Lin1276 is a protein from Listeria. The sequence used here, which may represent a single domain, is: METKNVELGSIMAFCVKSLKDIASNIKIYEKSVPTNFVSPSLYFPQPSVSGVGASLSSFKNICIWNIKVFDSDKVKAFKIAEVVRNAFYSKRLIIPVLKPDGEESGFFIRLKSVDIRDGDEFSKSIILNWDSYERYHTEAKMVISDENALQINGGLKNG

The binding site comprises a helix near the target's N-terminus, an adjacent strand and nearby loops. The starting design, a 65-residue minibinder, lays its first helix against the target helix and pairs its third strand with the target strand. Its sequence is: SLNESFRRFLRQMLRFFGEKVFVKSKDGTITEVEDLDELKVDEDSGDQTVSFKDDGTIIVIVDDN

Backbone model:
């Protein structure tokens, strides 16, 4: 669970920081957006996550996050969404994974796409798509070849 | 609780990007947080405002419900 949250937090942090040159203040909504929303604001709902088997020891989470930009001015809402999208593509869709304390972990997330779609009357959707891989089990019980393979010397004869 | 853990983590990460973090109490009082690790605000509530100052300073204001 914390590994998934780190990916989500890293993506959100990237989105918010990408706007530092275009907005003085950004309101962040997580649960709901009030009728009298602050302009501009970002809404980060819970993303869609579904699992697909990837190998015997791992599975793939297909992640889609439909975040929203709200602004009473639709032109500004689109511009903000565009700046966010352009920021992702300027990094070729590869962003750093952050630790819970905000420091870079040394790992990266590769997004498959970042798209803008029309939202409601006052919003634009930014749809982020990426895969996250998880392991089923620890392989700590793997038998090392030295203990099993080297002690079995069936190839010493020649014909 | 899964959704709540996710929201709590996101709020925590945003706070760490702020060079200065403030909490806005229910009565409107604004107090600077000196140690983010000791922040006692209800982590399951509160919206956040991120401010980008002209000198590049990032300020996070956390509403305490």
């Amino acid at each position: 669970m914390e590994t998934k949250n780190v990916e989500l937090g890293s993506i959100m942090a990237f989105c918010v920081k990408s706007l530092k040159d275009i907005a003085s203040n950004i309101k962040i909504y997580e649960k709901s957006v009030p009728t009298n929303f602050v302009s501009p604001s970002l809404y980060f709902p819970q993303p869609s996550v579904s699992g697909v088997g990837a190998s015997l020891s791992s599975f793939k989470n297909i992640c889609i996050w439909n975040i929203k930009v709200f602004d009473s001015d639709k032109v500004k809402a689109f511009k903000i969404a565009e700046v966010v999208r352009n920021a992702f593509y300027s990094k070729r869709l590869i962003i750093p994974v952050l630790k819970p304390d905000g420091e870079e972990s040394g790992f990266f997330i590769r997004l498959k796409s970042v798209d803008i779609r029309d939202g409601d009357e006052f919003s634009k959707s930014i749809i982020l798509n990426w895969d996250s891989y998880e392991r089923y089990h620890t392989e700590a019980k793997m038998v090392i070849s030295d203990e099993n393979a080297l002690q079995i010397n069936g190839g010493l004869k020649n014909g | 609780s899964l959704n709540e853990s996710f929201r709590r983590f996101l709020r925590q990460m945003l706070r760490f990007f702020g060079e200065k973090v403030f909490v806005k109490s229910k009565d409107g009082t604004i107090t600077e947080v000196e140690d983010l690790d000791e922040l006692k605000v209800d982590e399951d509530s509160g919206d956040q405002t991120v401010s980008f100052k002209d000198d590049g300073t990032i300020i996070v204001i956390v509403d305490d419900n």

All structures and effects on binding described here come from calculation rather than experiment. Each variant carries replacements in the binder and is compared with its parent, the best design up to that point.

## Ser5→Arg, Phe6→Val and Asp47→Asn

In the binder helix, Ser5 grazes target Asn5 and Phe6 rests on target Leu8, while Asp47 in the third strand lies against target Lys27 and Tyr29. Replacing all three gives a predicted loss. The variant cannot be placed reliably on the target, and no single replacement can be blamed.

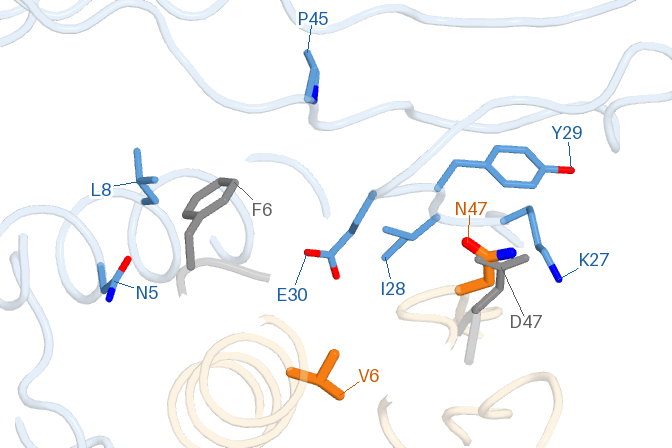
Asp47→Asn and Phe6→Val, with old side chains in gray, new ones in orange and target residues, including Leu8, Lys27 and Tyr29, in blue. Here and below, any dashes link polar atoms that lie close in one sampled model; the text goes by what most predictions agree on, which may be fewer bonds.

## Leu14→Arg

Leu14, in the binder helix, sits against target Met12 and Ile28. Arginine here is disfavored by the calculation. No dependable pose emerges, but a long, charged side chain probably suits this nonpolar patch less well than compact leucine.

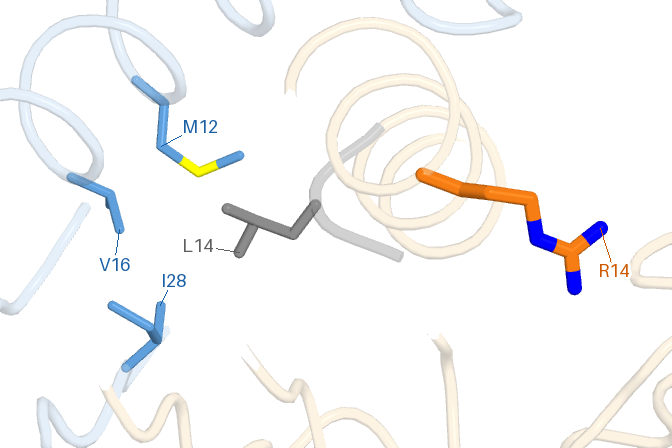
Leu14→Arg, overlaid on the parent's pose, near target Met12, Val16 and Ile28.

## Phe6→Ile, Arg7→Val and Leu14→Gln

This variant alters Phe6 and Leu14 together with Arg7, which leans on target Glu30 and Lys31. Predicted affinity is lower, and the binding geometry is uncertain. Polar glutamine may be a poor partner for target Met12 and Ile28, although its effect is not isolated.

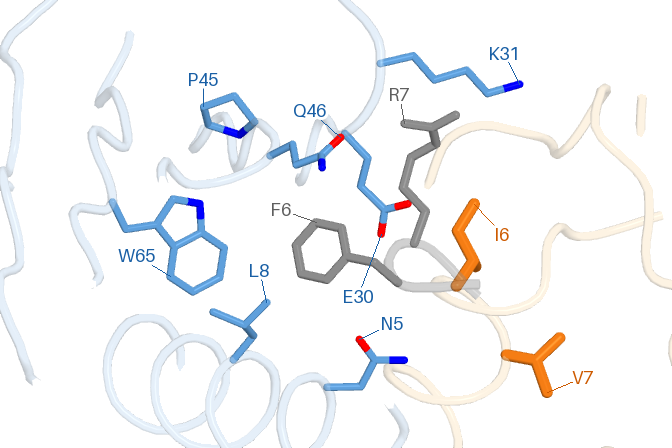
Phe6→Ile and Arg7→Val, overlaid on the parent's pose, near target Leu8, Glu30 and Lys31.

## Ser5→Asn, Leu14→Phe and Phe52→Lys

Ser5 and Leu14 now change alongside Phe52, a third-strand residue that contacts target Val16, Lys20 and Ile26 and pairs its backbone with target Ser24. The predicted loss is large, and no convincing complex results. Charge in place of the ring at 52 and crowding at 14 are both plausible causes.

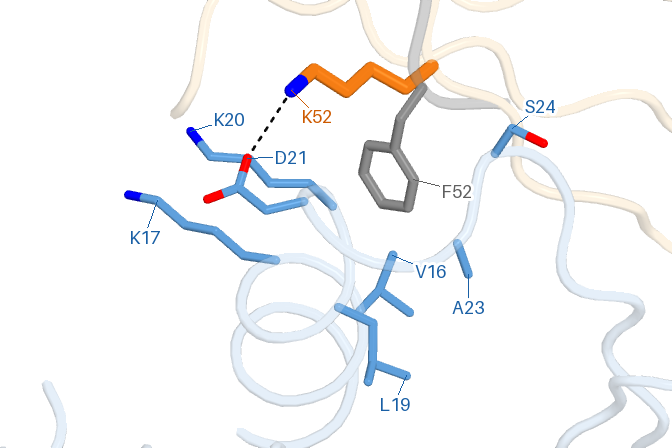
Phe52→Lys beside target Val16, Leu19, Lys20 and Ser24.

## Leu2→Lys

Leu2 lies in the binder's N-terminal loop and has no lasting contact with the target. Predicted affinity is essentially unchanged. Lysine finds no steady partner either, which likely explains the indifference, and the starting design remains the parent.

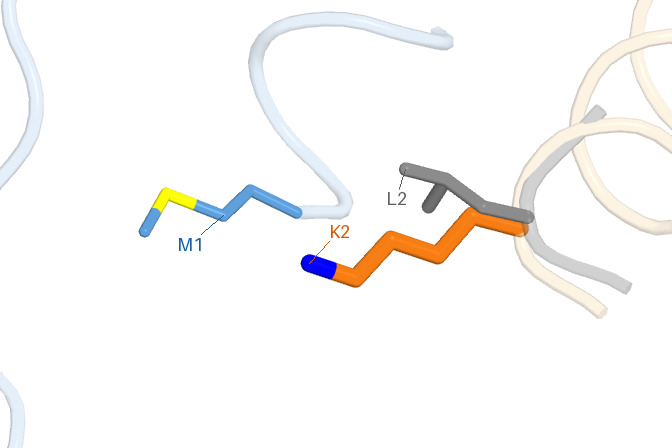
Leu2→Lys, shown with target Met1.

## Leu10→His, Gly46→Leu and Gln48→Tyr

Leu10 in the binder helix touches target Leu8 and Met12, loop residue Gly46 has no stable contact, and Gln48 pairs its backbone with target Ile28. The combination yields a predicted gain and becomes the parent.

Tyr48 keeps the backbone hydrogen bond and lays its ring against target Ile28 and Glu30. Both Tyr48 and His10 hydrogen-bond to that glutamate, while Leu46 makes no steady contact. The binder also shifts, moving its Phe17 from target Lys17 to target Met12. Supplying donors to the carboxylate is a likely benefit, but the gain belongs to the three replacements jointly.

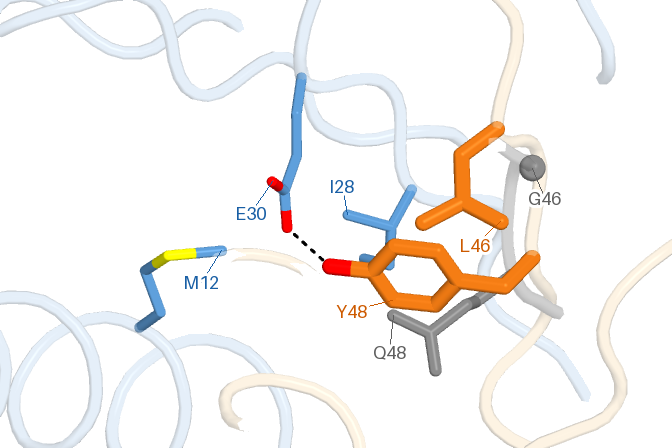
Gln48→Tyr and Gly46→Leu with target Met12, Ile28 and Glu30.

## Arg15→Tyr

Arg15, in the binder helix, only brushes target Pro100 and Gly102. The calculation rates tyrosine about equally, so the parent stays. The ring skims target Asp101 and Gly102, suggesting a peripheral position, and binder Phe16 picks up target Ser10 to no evident benefit.

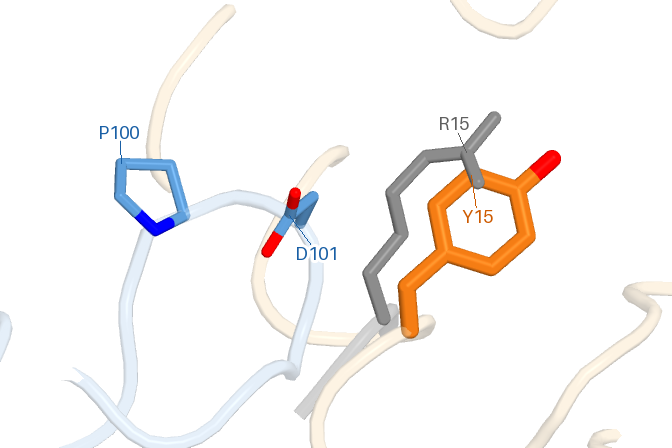
Arg15→Tyr near target Pro100 and Asp101.

## Phe6→Met

In the shifted pose, binder Phe6 makes only glancing contact with target Gln46. Methionine leaves predicted affinity about level and is not retained. It meets the same residue just as lightly, so this position seems to contribute little here, although binder Arg15 now reaches target Asp101.

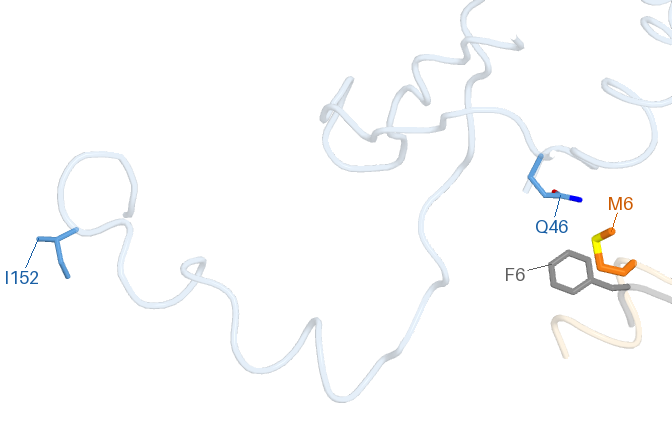
Phe6→Met with target Gln46 and Ile152.

## Phe16→Trp

Binder Phe16 lies between Val6 and Gly9 of the target helix and Lys99 and Pro100 of a target loop. Tryptophan is neutral in the calculation and is not adopted. It loses target Val6, reaches target Leu98 and Gly102, and hydrogen-bonds to the loop backbone at Lys99 and Pro100. The site apparently accepts a larger ring without rewarding it.

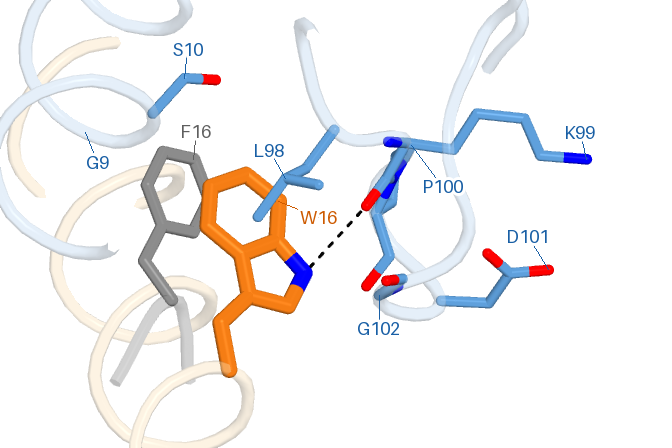
Phe16→Trp among target Gly9, Leu98, Lys99, Pro100 and Gly102.

## His10→Val, Ser51→Asn and Phe52→Leu

His10 and Ser51 hydrogen-bond to target Glu30 and Asn25, respectively, and Phe52 nestles among target Val16, Lys17, Leu19 and Lys20. The variant has lower predicted affinity. Both side-chain hydrogen bonds disappear and the pose moves, while Leu52 keeps the strand pairing and touches target Val16, Lys20 and Ile26. Either the missing bonds or the smaller side chain at 52 could be responsible.

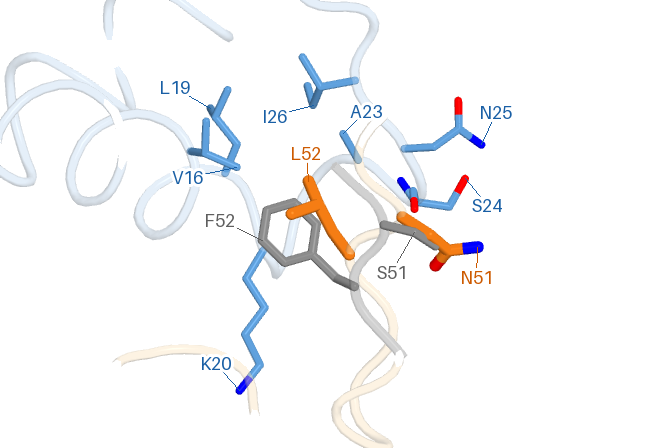
Phe52→Leu and Ser51→Asn near target Val16, Lys20, Asn25 and Ile26.

## Phe16→Tyr, Ser51→Val and Ile58→Val

Phe16 faces the target loop around Pro100, Ser51 bonds to target Asn25, and Ile58 in the fourth strand rests on target Lys17. There is little predicted change, and the parent is kept. Tyr16 hydrogen-bonds to the backbone of target Lys99, whereas the valines give up the Asn25 bond and the Lys17 contact. These effects may be small, or they may cancel.

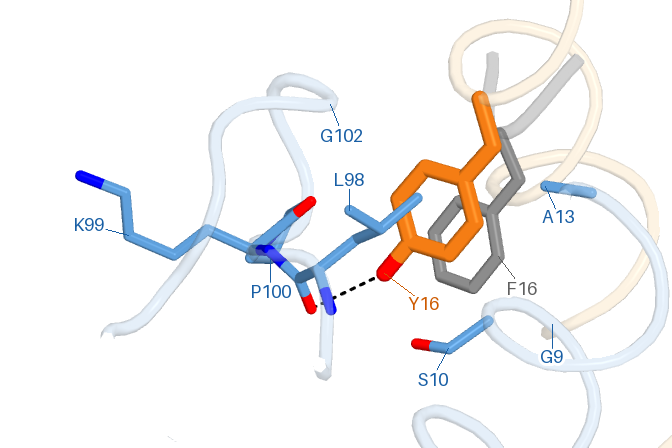
Phe16→Tyr among target Gly9, Leu98, Lys99 and Pro100.

## Gln12→Met

Gln12 of the binder helix scarcely reaches target Pro100. Methionine is favored by the calculation and is carried forward. It settles against target Asn5 and Val6, while binder Phe9 adds contacts with target Gly9 and Met12, and binder Met13 with target Ala13. A flexible, nonpolar side chain appears to seat the two helices more closely than the amide does.

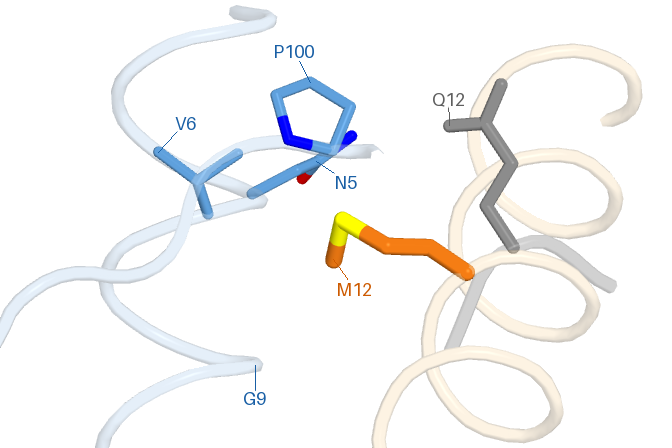
Gln12→Met beside target Asn5, Val6, Gly9 and Pro100.

## Arg15→Tyr with methionine at 12

In the new parent, Arg15 lightly touches target Pro100 and Asp101. This time tyrosine brings a predicted loss. It retains only a faint contact with Pro100. Removing positive charge near the aspartate may matter, but the contacts do not explain why the same replacement is neutral in the previous parent.

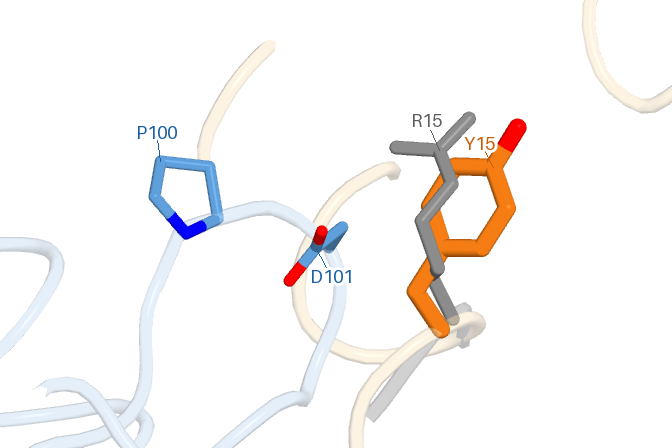
Arg15→Tyr, shown with target Pro100 and Asp101.

## Tyr48→Phe, Phe52→Asp and Asp63→Pro

Tyr48 hydrogen-bonds to target Glu30, Phe52 covers the patch around target Val16 and Leu19, and Asp63 forms a salt bridge with target Lys27. Predicted affinity is far lower, and the variant has no well-defined pose. Each replacement has a possible cost: phenylalanine lacks the hydroxyl, aspartate brings charge to a largely nonpolar patch, and proline removes an ion pair and may distort the fourth strand.

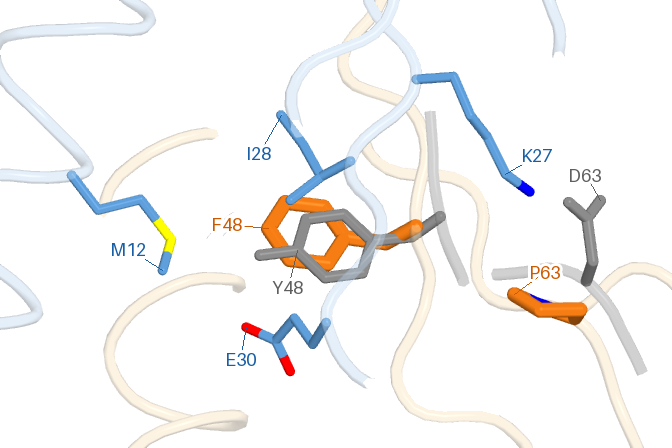
Tyr48→Phe and Asp63→Pro with target Lys27, Ile28 and Glu30.

## Asp47→Asn, Tyr48→His and Ile58→Gln

Asp47 contacts target Lys27 and Tyr29, Tyr48 engages target Ile28 and Glu30, and Ile58 meets target Lys17. This set is strongly disfavored by the calculation. Asn47 keeps only Tyr29, His48 holds Ile28 but loses Glu30, and Gln58 hardly reaches the target. Binder Met13, Phe16 and Phe52 also lose contacts, suggesting a general loosening.

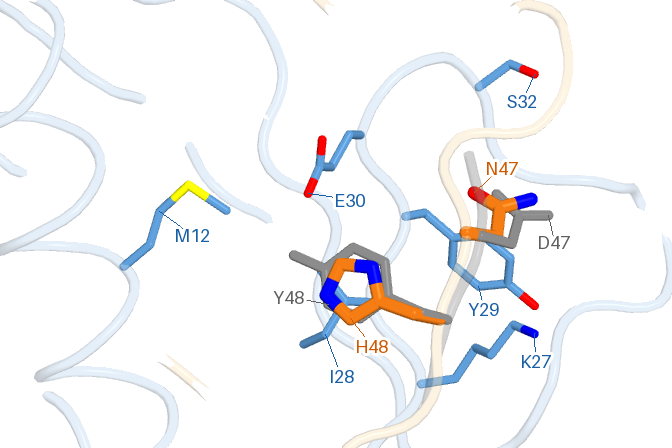
Tyr48→His and Asp47→Asn along target Lys27, Ile28, Tyr29 and Glu30.

## Ile58→Tyr

Here Ile58, which lies against target Lys17, is replaced alone. The result is a predicted loss. Tyrosine still touches the lysine, but binder Phe52 trades its own contact there for target Ser24, and binder Met13 leaves target Ala13. The bulkier ring may disturb the surrounding packing.

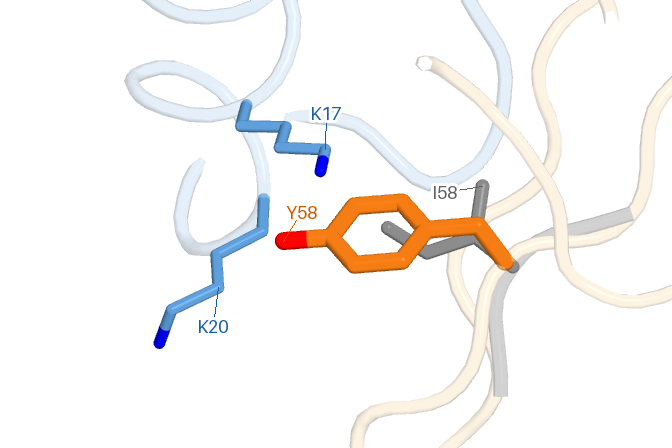
Ile58→Tyr near target Lys17 and Lys20.

## Phe9→Ala, Tyr48→Phe and Phe52→Tyr

Phe9 spans target Asn5, Leu8, Gly9 and Met12, Tyr48 bonds to target Glu30, and Phe52 sits by target Val16 and Leu19. Affinity is predicted to be lower. Ala9 reaches only Leu8, and Phe48 loses Glu30. Tyr52 adds a hydrogen bond to the backbone of target Val16, but any benefit seems outweighed by the contacts surrendered.

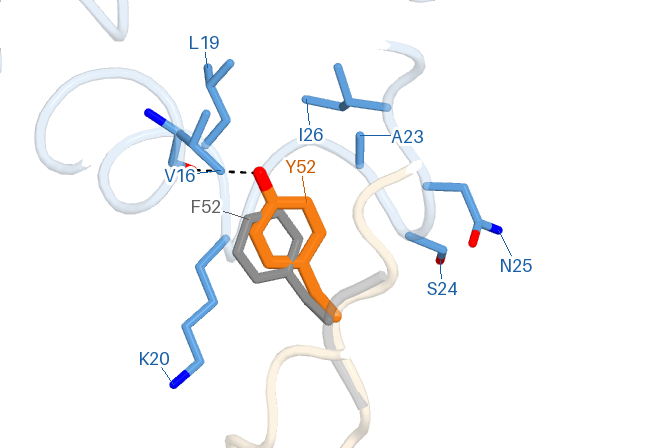
Phe52→Tyr among target Val16, Leu19, Lys20, Ser24 and Ile26.

## Glu43→His

Glu43, in a binder loop, is in marginal contact with target Lys31. The calculation disfavors histidine, which makes no persistent contact. Binder Phe9 and Met13 also lose some packing against the target helix. The acid may supply a useful attraction to the lysine even without close contact.

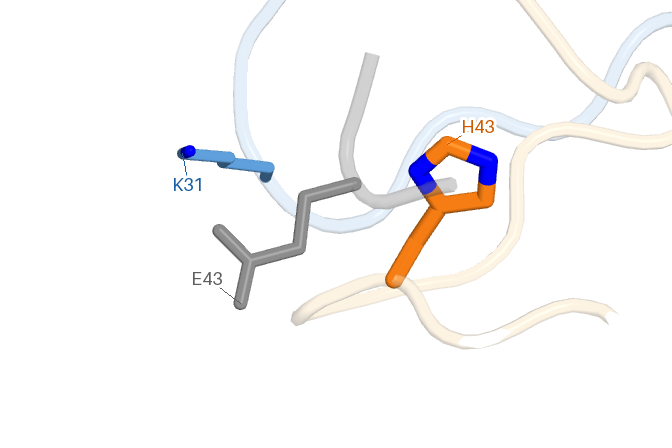
Glu43→His, shown with target Lys31.

## Phe17→Ile

Phe17 of the binder helix lies over target Met12, Ala13 and Val16. Isoleucine produces a predicted gain and is kept. It contacts Ala13 and Val16 only, and binder Phe52 loses target Lys17, but binder Glu43 forms a salt bridge with target Lys31 and His10 regains its hydrogen bond to target Glu30. The smaller side chain may let the binder settle so that these polar pairs meet.

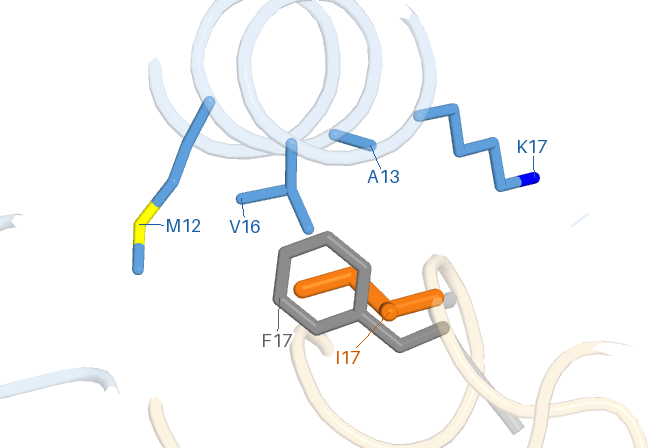
Phe17→Ile beside target Met12, Ala13, Val16 and Lys17.

## The final design and the target's preferences

The Phe17→Ile variant is the best overall, with far higher predicted affinity than the starting design. It also carries Leu10→His, Gln12→Met, Gly46→Leu and Gln48→Tyr, giving the sequence: SLNESFRRFHRMMLRFIGEKVFVKSKDGTITEVEDLDELKVDEDSLDYTVSFKDDGTIIVIVDDN

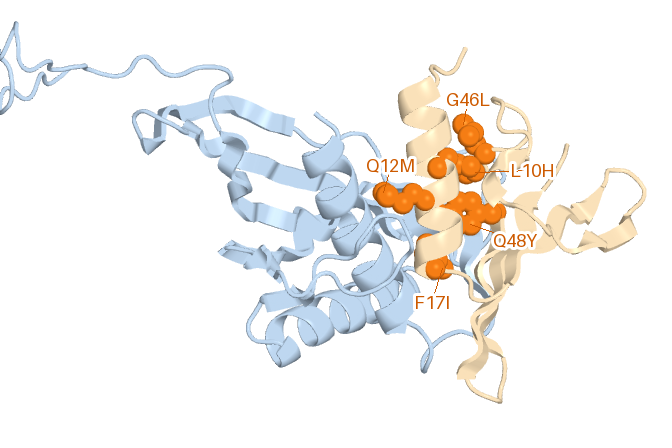
The final complex, with the target in pale blue, the binder in pale orange and side chains that differ from the start as orange spheres.

The predictions favor a nonpolar binder face against the target helix, formed by Phe9, Met12, Met13 and Ile17. The clearest evidence is for methionine over glutamine at 12 and isoleucine over phenylalanine at 17. Leucine is preferred at 14, and position 16 accommodates different aromatic rings against the target loop around Pro100.

Along the target strand, the favored design pairs backbones through binder positions 48, 50 and 52. Tyr48 and His10 offer hydrogen bonds to target Glu30, and Phe52 covers target Val16 and Leu19, although these three preferences rest on combined replacements. Acidic side chains at binder positions 43 and 63 complement target Lys31 and Lys27.

The calculations argue against arginine at 14, histidine at 43, tyrosine at 58 and, once methionine occupies 12, tyrosine at 15. Less directly, they also disfavor placing charge at 52, trimming Phe9 to alanine or giving up the hydrogen bonds to target Glu30.